# Reshaping an antibody interface on C-type lectin domain family 2 member A

The antibody Fv considered here covers a surface of short strands and flanking loops on C-type lectin domain family 2 member A, from a laurasiatherian mammal. This surface combines exposed hydrophobic side chains with serines, accessible backbone groups and a few charged residues.

Target sequence: MECPEKWIGARDKCFYFSDDTRNWTASRRFCSSQRSELAQIDTPEDMKFLKMCTGTSMHWIGLSRALGESWRWTDGATFNAWFEISGNGLFAFLNTDGVSSSRGLVDIKWICSKPRF

Starting Fv: VH: DVQLQESGPSLVKPSQTLSLTCSVTGDSDTYGFWSWIRKFPGNRLEYMGFVVPDGRTDYNPSLKSRISITRDTSKNQYYLDLNSVTTEDTATYYCANGDLDYWGQGTLVTVSA VL: DIVLTQSPATLSVTPGNSVSLSCRASQSVRNQLHWYQQKSHESPRLLIKYASKLESGIPSRFSGSGSGTDFTLSINSVETEDFGMYFCQQSIRNPETFGGGTKLEIK

Predicted starting complex, target first:
């Protein structure tokens, strides 16, 4: 119904945009503590909204992989590759020009998401 | 903070295997991602490859037939083996974490008869 | 392989002046471009990651800009400890590659 305080509603999801910075694993742990996932981006509308909200800052999202394997969402679903993830990394982040990857060690902001309804 | 230090022979003969160890101390937030980089005379840097926590590797294709990067998690040590070396493999060898924000001090390896 | 061409090869500057160092990629690396400093007898030191993100502990006189194929490292008011080699590096495609470097030296 309504998103929790400090969370922003968009379509069928609530999103949390961090003020702090952490590596990917620590960011995922924060989202789990909030009964959420690192951001799930299911539609072009989700992508447009998140780009608008993040400006020029890099933010972790809920995609990861083992080396040489397909990308997966943090809930276990296989990523169907509807957008490009650039780079050789294992953990995905949103940037101004799209989604890129890192080995997950850099401290950047993160986005959590959970269902609105 | 994490600290990395390379060790191994400073002189290797052609056709032998160059073997180096990277020892890691301190609390690491790298999650077991370790890279090897080398710097040739003349300031040319070459990324050699890395190993990830489950032991999988990704190598520079130019080295793929000769390189092996392995780890011993119980000793917090990471290894580079480069087979069939020539004088063109003379370089300073560095270990680093996967995002290259922590580097060892480097070790010069000379390949000479 | 993605070739990174750094220019100029050598840049002479009087301390206090500002400089810009160029890195051009042979194909787009998006924002996957990183800058390192290496002083004599030292290991490379990461300065800027992902084109413009200043690494923790690096002085704010350093900044990075660019995307795609054209990137710039700027040093505002060069200090004597800034002299040395500067390298760019791309991480978008295996093999990851470094530029040939720019030597920053005292005028």
């Amino acid at each position: 119904m309504e998103c929790p305080e400090k969370w922003i509603g968009a379509r069928d999801k609530c999103f949390y945009f961090s003020d702090d910075t952490r590596n990917w694993t620590a960011s995922r742990r924060f989202c789990s503590s909030q009964r959420s996932e690192l951001a799930q981006i299911d539609t072009p509308e989700d992508m447009k909204f998140l780009k608008m909200c993040t400006g020029t800052s890099m933010h972790w999202i809920g995609l990861s992989r083992a080396l040489g394997e397909s990308w997966r969402w943090t809930d276990g679903a296989t990523f169907n590759a509807w957008f490009e993830i650039s780079g050789n990394g294992l953990f995905a982040f949103l940037n101004t020009d799209g989604v890129s990857s890192s080995r997950g060690l850099v401290d950047i902001k993160w986005i959590c998401s959970k269902p609105r309804f | 903070d994490v600290q990395l230090q390379e060790s191994g022979p400073s002189l290797v003969k052609p056709s032998q295997t160059l073997s180096l160890t990277c020892s890691v101390t301190g609390d690491s937030d790298t999650y077991g991602f370790w890279s090897w980089i080398r710097k040739f005379p003349g300031n040319r840097l070459e990324y050699m490859g890395f190993v990830v926590p489950d032991g999988r590797t990704d190598y520079n294709p130019s080295l793929k037939s000769r390189i092996s990067i392995t780890r011993d998690t119980s000793k917090n040590q990471y290894y580079l083996d480069l087979n069939s070396v020539t004088t063109e493999d003379t370089a300073t060898y560095y270990c680093a974490n996967g995002d290259l924000d922590y580097w060892g001090q480097g070790t010069l390896v000379t390949v000479s008869a | 392989d993605i070739v990174l061409t750094q220019s100029p090869a050598t840049l002479s500057v009087t301390p206090g002046n500002s400089v810009s160092l160029s890195c051009r990629a042979s194909q787009s690396v998006r924002n996957q471009l990183h800058w390192y400093q290496q002083k004599s007898h030292e290991s490379p030191r990461l300065l800027i990651k992902y084109a413009s993100k200043l690494e923790s502990g690096i002085p704010s006189r350093f900044s990075g800009s660019g995307s795609g194929t054209d990137f710039t490292l700027s040093i505002n008011s060069v200090e004597t400890e800034d002299f040395g080699m500067y390298f760019c590096q791309q991480s978008i495609r295996n093999p990851e590659t470094f530029g040939g470097g720019t030597k920053l030296e005292i005028k």

All structures and binding effects described here come from computation, not from experiment. Antibody residues are marked HC for the heavy chain or LC for the light chain, and residues without a prefix belong to the target. Numbering runs sequentially along each chain.

In the starting model, the heavy chain lies against Leu67, Leu90 and the stretch from Ser102 to Leu105. The light chain covers Met58 and Phe93 and reaches the loop carrying Glu84 and Ser86. Both chains meet Arg103. Each step is made on, and compared with, the best design so far, called the working design.

## The light-chain loops and the heavy-chain periphery

The first step, LC Tyr50 to Arg, is predicted to be severely damaging. In CDR-L2, the tyrosine rests against Met58 and Phe93 and hydrogen-bonds to Ser102. The arginine variant cannot be placed reliably on the target, so its contacts are unknown. A flexible, charged side chain is probably a poor replacement for an aromatic ring on this hydrophobic patch, and the tyrosine stays.

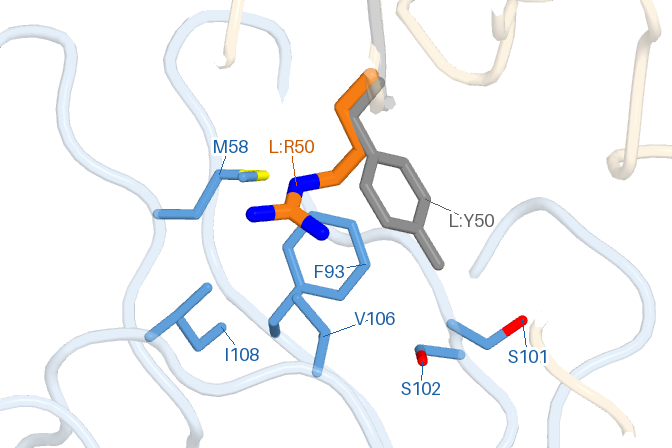
LC Tyr50 to Arg is laid onto the earlier design's pose, with the old side chain in gray, the new one in orange, and target residues including Met58, Phe93 and Ser102 in blue. Here and below, any dashes link polar atoms that lie close in one sampled model; the discussion ignores those that don't recur across predictions.

Changing LC Ile92 to Asn in CDR-L3 is predicted to improve binding. The isoleucine lies against Ser86, whereas the asparagine hydrogen-bonds to the backbone of Gly87, and LC Gln32 also comes into contact with Gly87. The new bond may contribute, but so may simply removing a β-branched, wholly nonpolar side chain from beside a polar loop. The asparagine enters the working design.

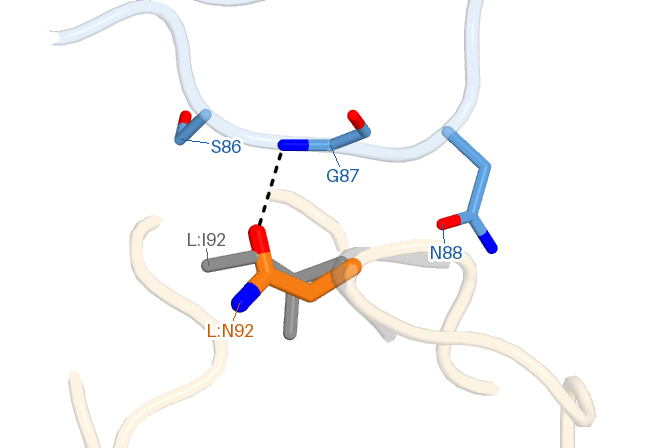
LC Ile92 to Asn is shown beside target Ser86, Gly87 and Asn88.

With LC Lys53 to His, the modelled interface improves. Both side chains at this CDR-L2 position touch Met58, so the contacts alone do not explain the gain. One possibility is that a compact, mostly neutral ring suits the methionine better than a long, charged chain. The histidine is carried forward.

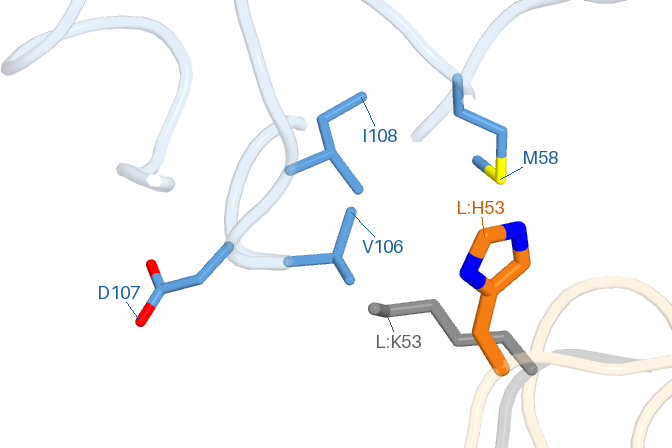
LC Lys53 to His is shown with target Met58, Val106, Asp107 and Ile108.

In CDR-H1, HC Asp29 to Asn is predicted to impair binding. Neither residue makes a lasting contact with the target. Relative to the working design, HC Tyr31 and HC Asp99 actually gain packing against Leu105, which leaves the loss unexplained. The aspartate is retained.

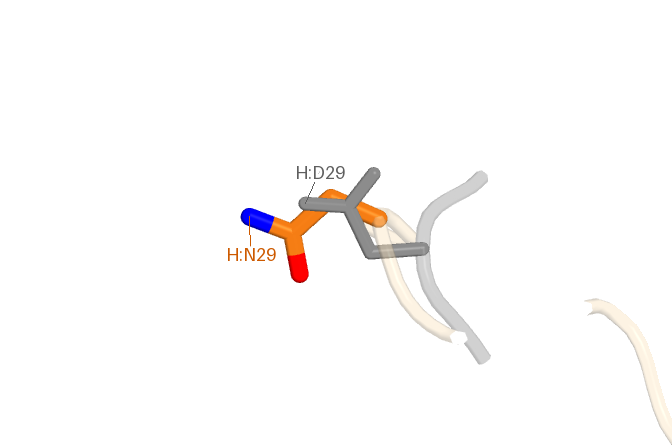
HC Asp29 to Asn is shown with no target residue near enough to draw.

## The polar contacts of CDR-L1, CDR-L3 and CDR-H3

The substitution LC Gln32 to Asn is predicted to stabilize the complex. Glutamine at this CDR-L1 position hydrogen-bonds to the backbone of Ser101. Asparagine, shorter by one methylene group, bonds to Ser86 instead, while LC Tyr50 takes over the Ser101 backbone. The shorter amide thus appears to let neighbouring side chains share out the polar partners more favorably, and it is kept.

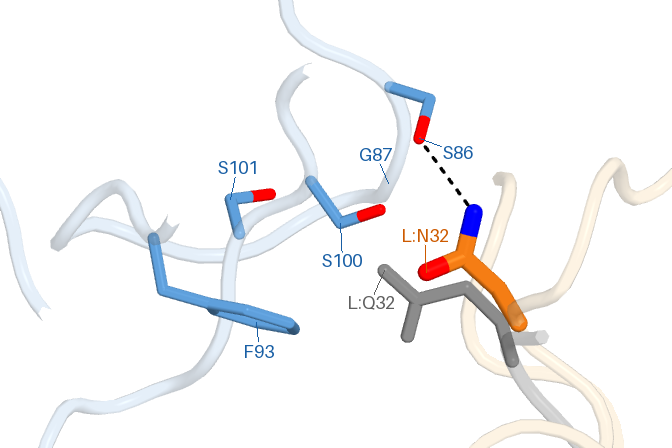
LC Gln32 to Asn is shown among target Ser86, Gly87, Phe93, Ser100 and Ser101.

Next, LC Glu96 to Asp in CDR-L3 is predicted to be advantageous. In the working design, the glutamate forms a salt bridge with Arg103 and both hydrogen-bonds to and packs against Asn88. Aspartate preserves the salt bridge and the hydrogen bond without the packing. Since no contact is added, the benefit may come from a shorter side chain having less freedom to lose on binding. The aspartate joins the working design.

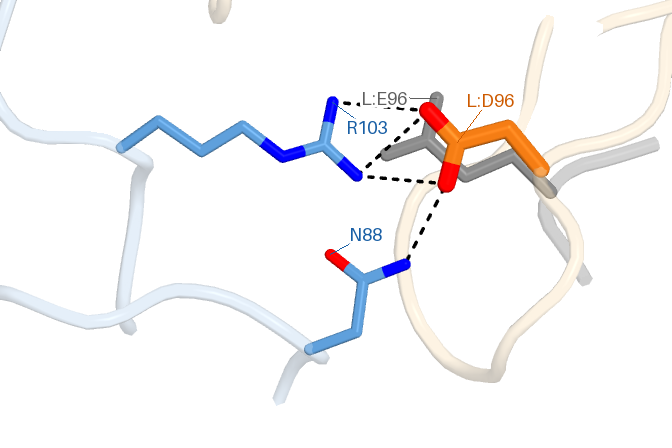
LC Glu96 to Asp is shown with target Asn88 and Arg103.

Changing LC Arg30 to Lys in CDR-L1 is predicted to be tolerated, with no clear gain or loss. Lysine maintains the salt bridge to Glu84 but gives up the arginine's contact with Ser86. This suggests that positive charge matters more here than the shape of the group carrying it. The working design keeps arginine.

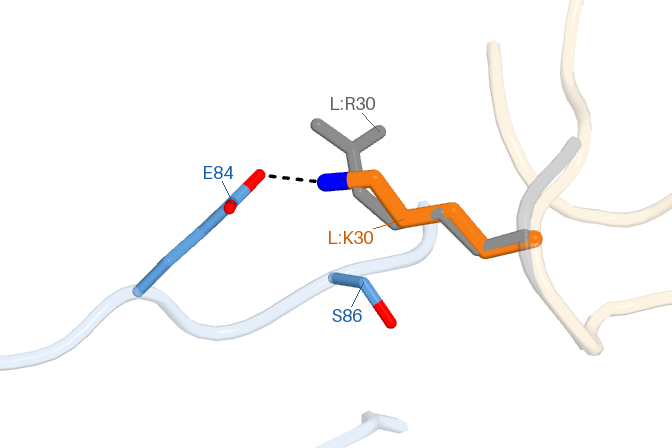
LC Arg30 to Lys is shown beside target Glu84 and Ser86.

The next step combines HC Asp101 to Gln with LC Asn31 to Ser, and the modelled interface improves. In CDR-H3, the aspartate only grazes Val106, whereas the longer, uncharged glutamine packs against it. In CDR-L1, the asparagine's hydrogen bond to Ser100 gives way to one from the serine to Asp97. Elsewhere, HC Phe33 loses a contact with Phe91. Either substitution could plausibly help, but their effects cannot be separated. Both are carried forward.

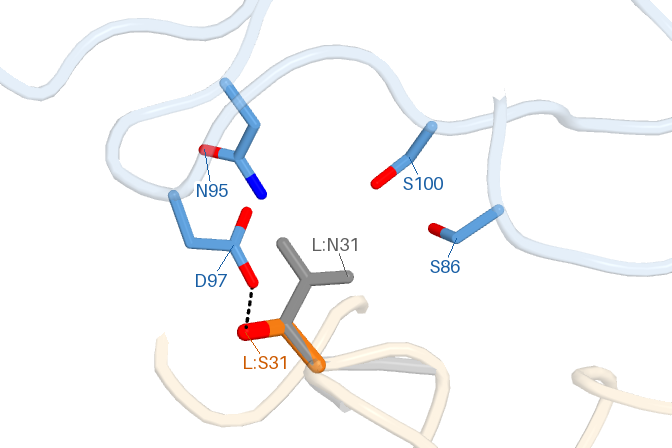
LC Asn31 to Ser is shown with target Ser86, Asn95, Asp97 and Ser100.

## The Met58–Phe93 patch and the Gly87 loop

The substitution LC Tyr50 to Leu is predicted to destabilize the complex greatly. Leucine still touches Met58 and Phe93, but it cannot make the tyrosine's hydrogen bond to the Ser101 backbone. A backbone-to-backbone hydrogen bond between LC Asn92 and Asn88 also disappears. Taken with the arginine result, this suggests that the site needs a flat ring, a well-placed hydroxyl or both, and that hydrophobic contact alone is insufficient. Tyrosine remains in place.

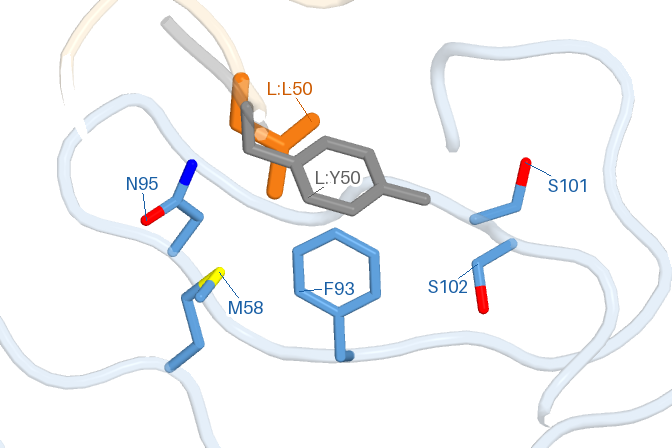
LC Tyr50 to Leu is shown with target Met58, Phe93, Asn95, Ser101 and Ser102.

With LC Asn92 to Tyr, predicted binding is essentially unchanged. Tyrosine trades the hydrogen bond to the Gly87 backbone for packing against Ser86, while the main-chain bond to Asn88 persists. The Gly87 bond therefore seems replaceable, and the position of the main chain may matter more than any particular side-chain contact. The working design retains asparagine.

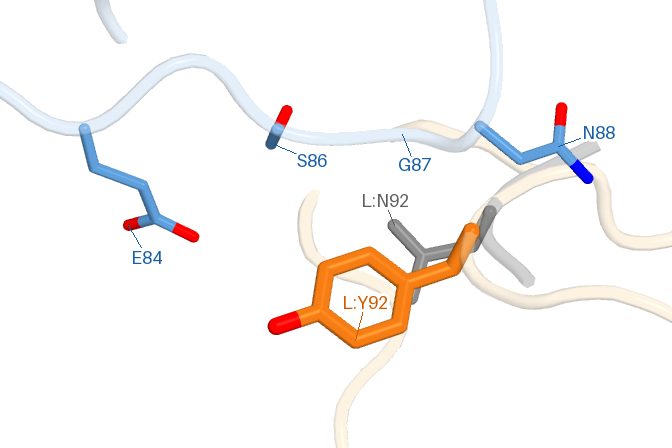
LC Asn92 to Tyr is shown beside target Glu84, Ser86, Gly87 and Asn88.

## The heavy-chain surface around Leu67 and Leu90

In CDR-H1, HC Phe33 to Tyr is predicted to be tolerated. Phenylalanine lies against Leu90 and Arg103, and tyrosine against Leu90 and Phe91. HC Asp58 also gains a contact with Leu67. Either ring covers Leu90, and the added hydroxyl apparently offers no net benefit, so the substitution is not adopted.

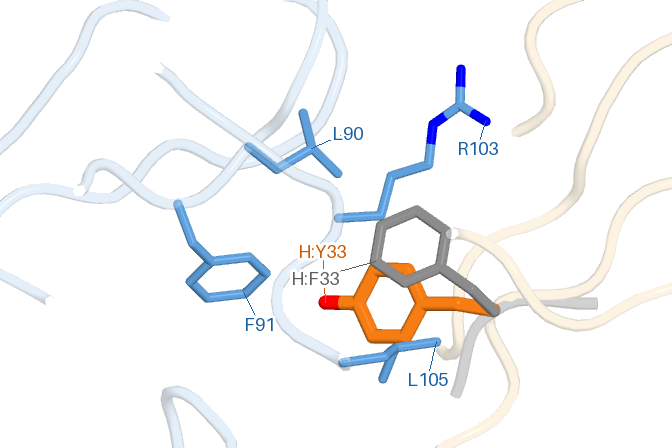
HC Phe33 to Tyr is shown with target Leu90, Phe91, Arg103 and Leu105.

Changing HC Thr57 to Val in CDR-H2 is predicted to be neutral. These similarly shaped side chains both only brush Leu67. Elsewhere, HC Asp58 gains packing against Leu67 and HC Asp99 loses its hydrogen bond to Ser102. The position is probably too peripheral for extra hydrophobicity to help, and threonine stays.

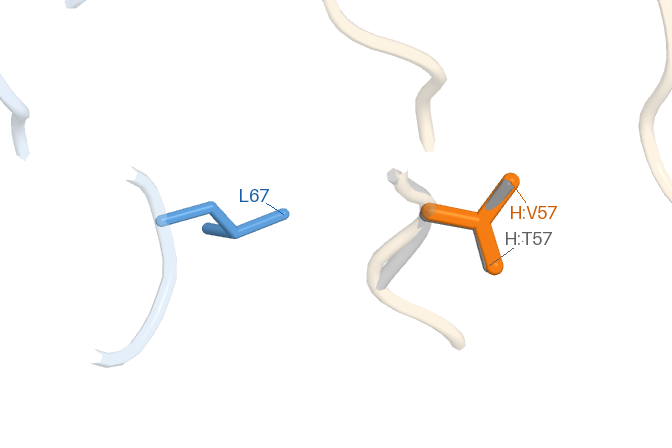
HC Thr57 to Val is shown near target Leu67.

Pairing HC Phe33 to Tyr with LC Asn92 to Gln leaves the modelled interface about as favorable as before. The tyrosine keeps the contact with Leu90 and exchanges Arg103 for Phe91 and Leu105. The glutamine reproduces the asparagine's bonds to the backbones of Gly87 and Asn88, and LC Asn32 gains a hydrogen bond to Ser100. Because the tyrosine is neutral alone, the longer amide is probably near neutral too. Neither substitution is kept.

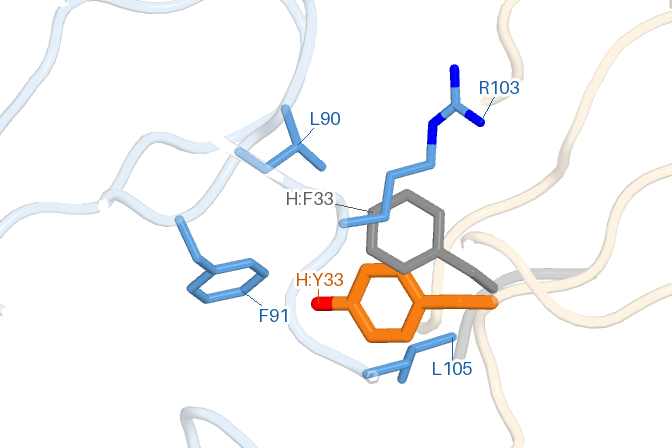
HC Phe33 to Tyr, from the paired substitution, is shown with target Leu90, Phe91, Arg103 and Leu105.

The substitution HC Phe50 to Tyr is predicted neither to improve nor to impair binding. This CDR-H2 ring shifts its contact from Leu67 to Arg103, while HC Asp58 meets Leu67 and HC Phe33 meets Phe91. Packing seems to be redistributed without net gain, and phenylalanine is retained.

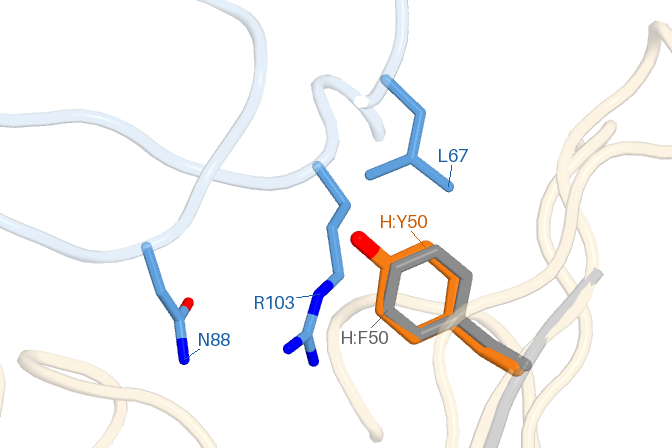
HC Phe50 to Tyr is shown with target Leu67, Asn88 and Arg103.

Changing HC Tyr31 to Arg in CDR-H1 is predicted to be tolerated. Tyrosine makes only glancing contact with Leu105, and arginine finds no consistent partner. HC Asp58 again picks up Leu67. The position appears to contribute little, and the working design is unchanged.

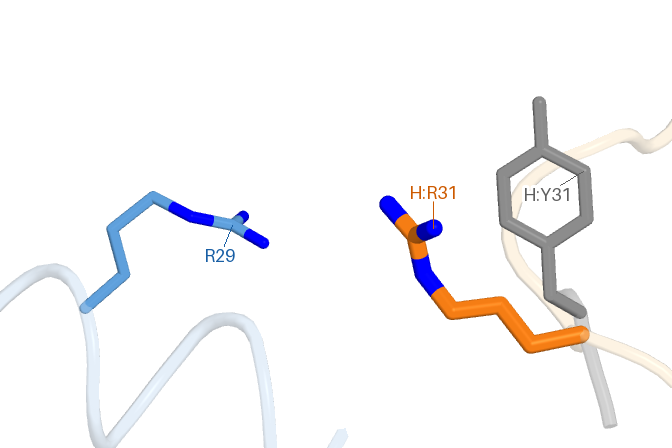
HC Tyr31 to Arg is shown with target Arg29.

## The interface as a whole

The best design carries HC Asp101 to Gln together with LC Asn31 to Ser, LC Gln32 to Asn, LC Lys53 to His, LC Ile92 to Asn and LC Glu96 to Asp. Together these are predicted to improve binding greatly over the starting Fv, and the interface is modelled with confidence.

Final Fv: VH: DVQLQESGPSLVKPSQTLSLTCSVTGDSDTYGFWSWIRKFPGNRLEYMGFVVPDGRTDYNPSLKSRISITRDTSKNQYYLDLNSVTTEDTATYYCANGDLQYWGQGTLVTVSA VL: DIVLTQSPATLSVTPGNSVSLSCRASQSVRSNLHWYQQKSHESPRLLIKYASHLESGIPSRFSGSGSGTDFTLSINSVETEDFGMYFCQQSNRNPDTFGGGTKLEIK

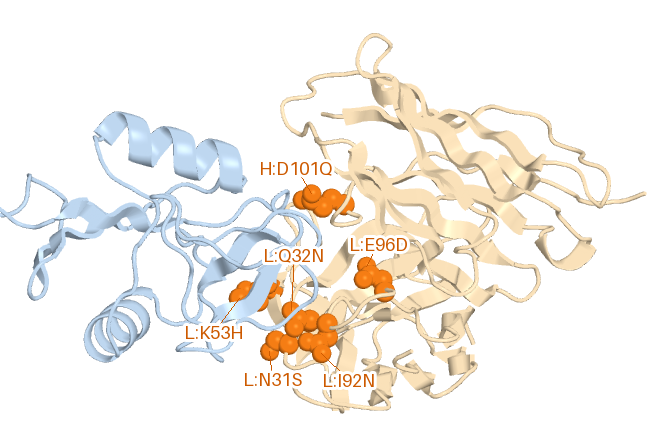
The whole final complex is shown with the target in pale blue, the antibody in pale orange, and the side chains that differ from the start as orange spheres.

The predictions favor, most clearly, tyrosine at LC 50, where it covers Met58 and Phe93 and hydrogen-bonds to the Ser101 backbone. Beside it, histidine is preferred to lysine at LC 53, and in the final model it also bonds to Asn95.

Along the loop from Glu84 to Asn88, the predictions favor short polar side chains: asparagine at LC 32 for Ser86, and aspartate at LC 96 for Asn88 and nearby Arg103. Either arginine or lysine at LC 30 can pair with Glu84. At LC 92, asparagine, tyrosine and probably glutamine serve about equally, all with a main-chain bond to Asn88. Serine at LC 31 and glutamine at HC 101 are supported only as a pair.

On the heavy chain, either phenylalanine or tyrosine suits HC 33 and HC 50. HC Asp99 binds along Ser102 to Val106, and HC Arg56 engages Leu67 and Glu69. Both look worth preserving, although neither is varied here, whereas the substitutions at peripheral HC 31 and HC 57 bring no predicted gain. The choices to avoid, on these predictions, are arginine or leucine at LC 50 and, less severely, isoleucine at LC 92 and asparagine at HC 29.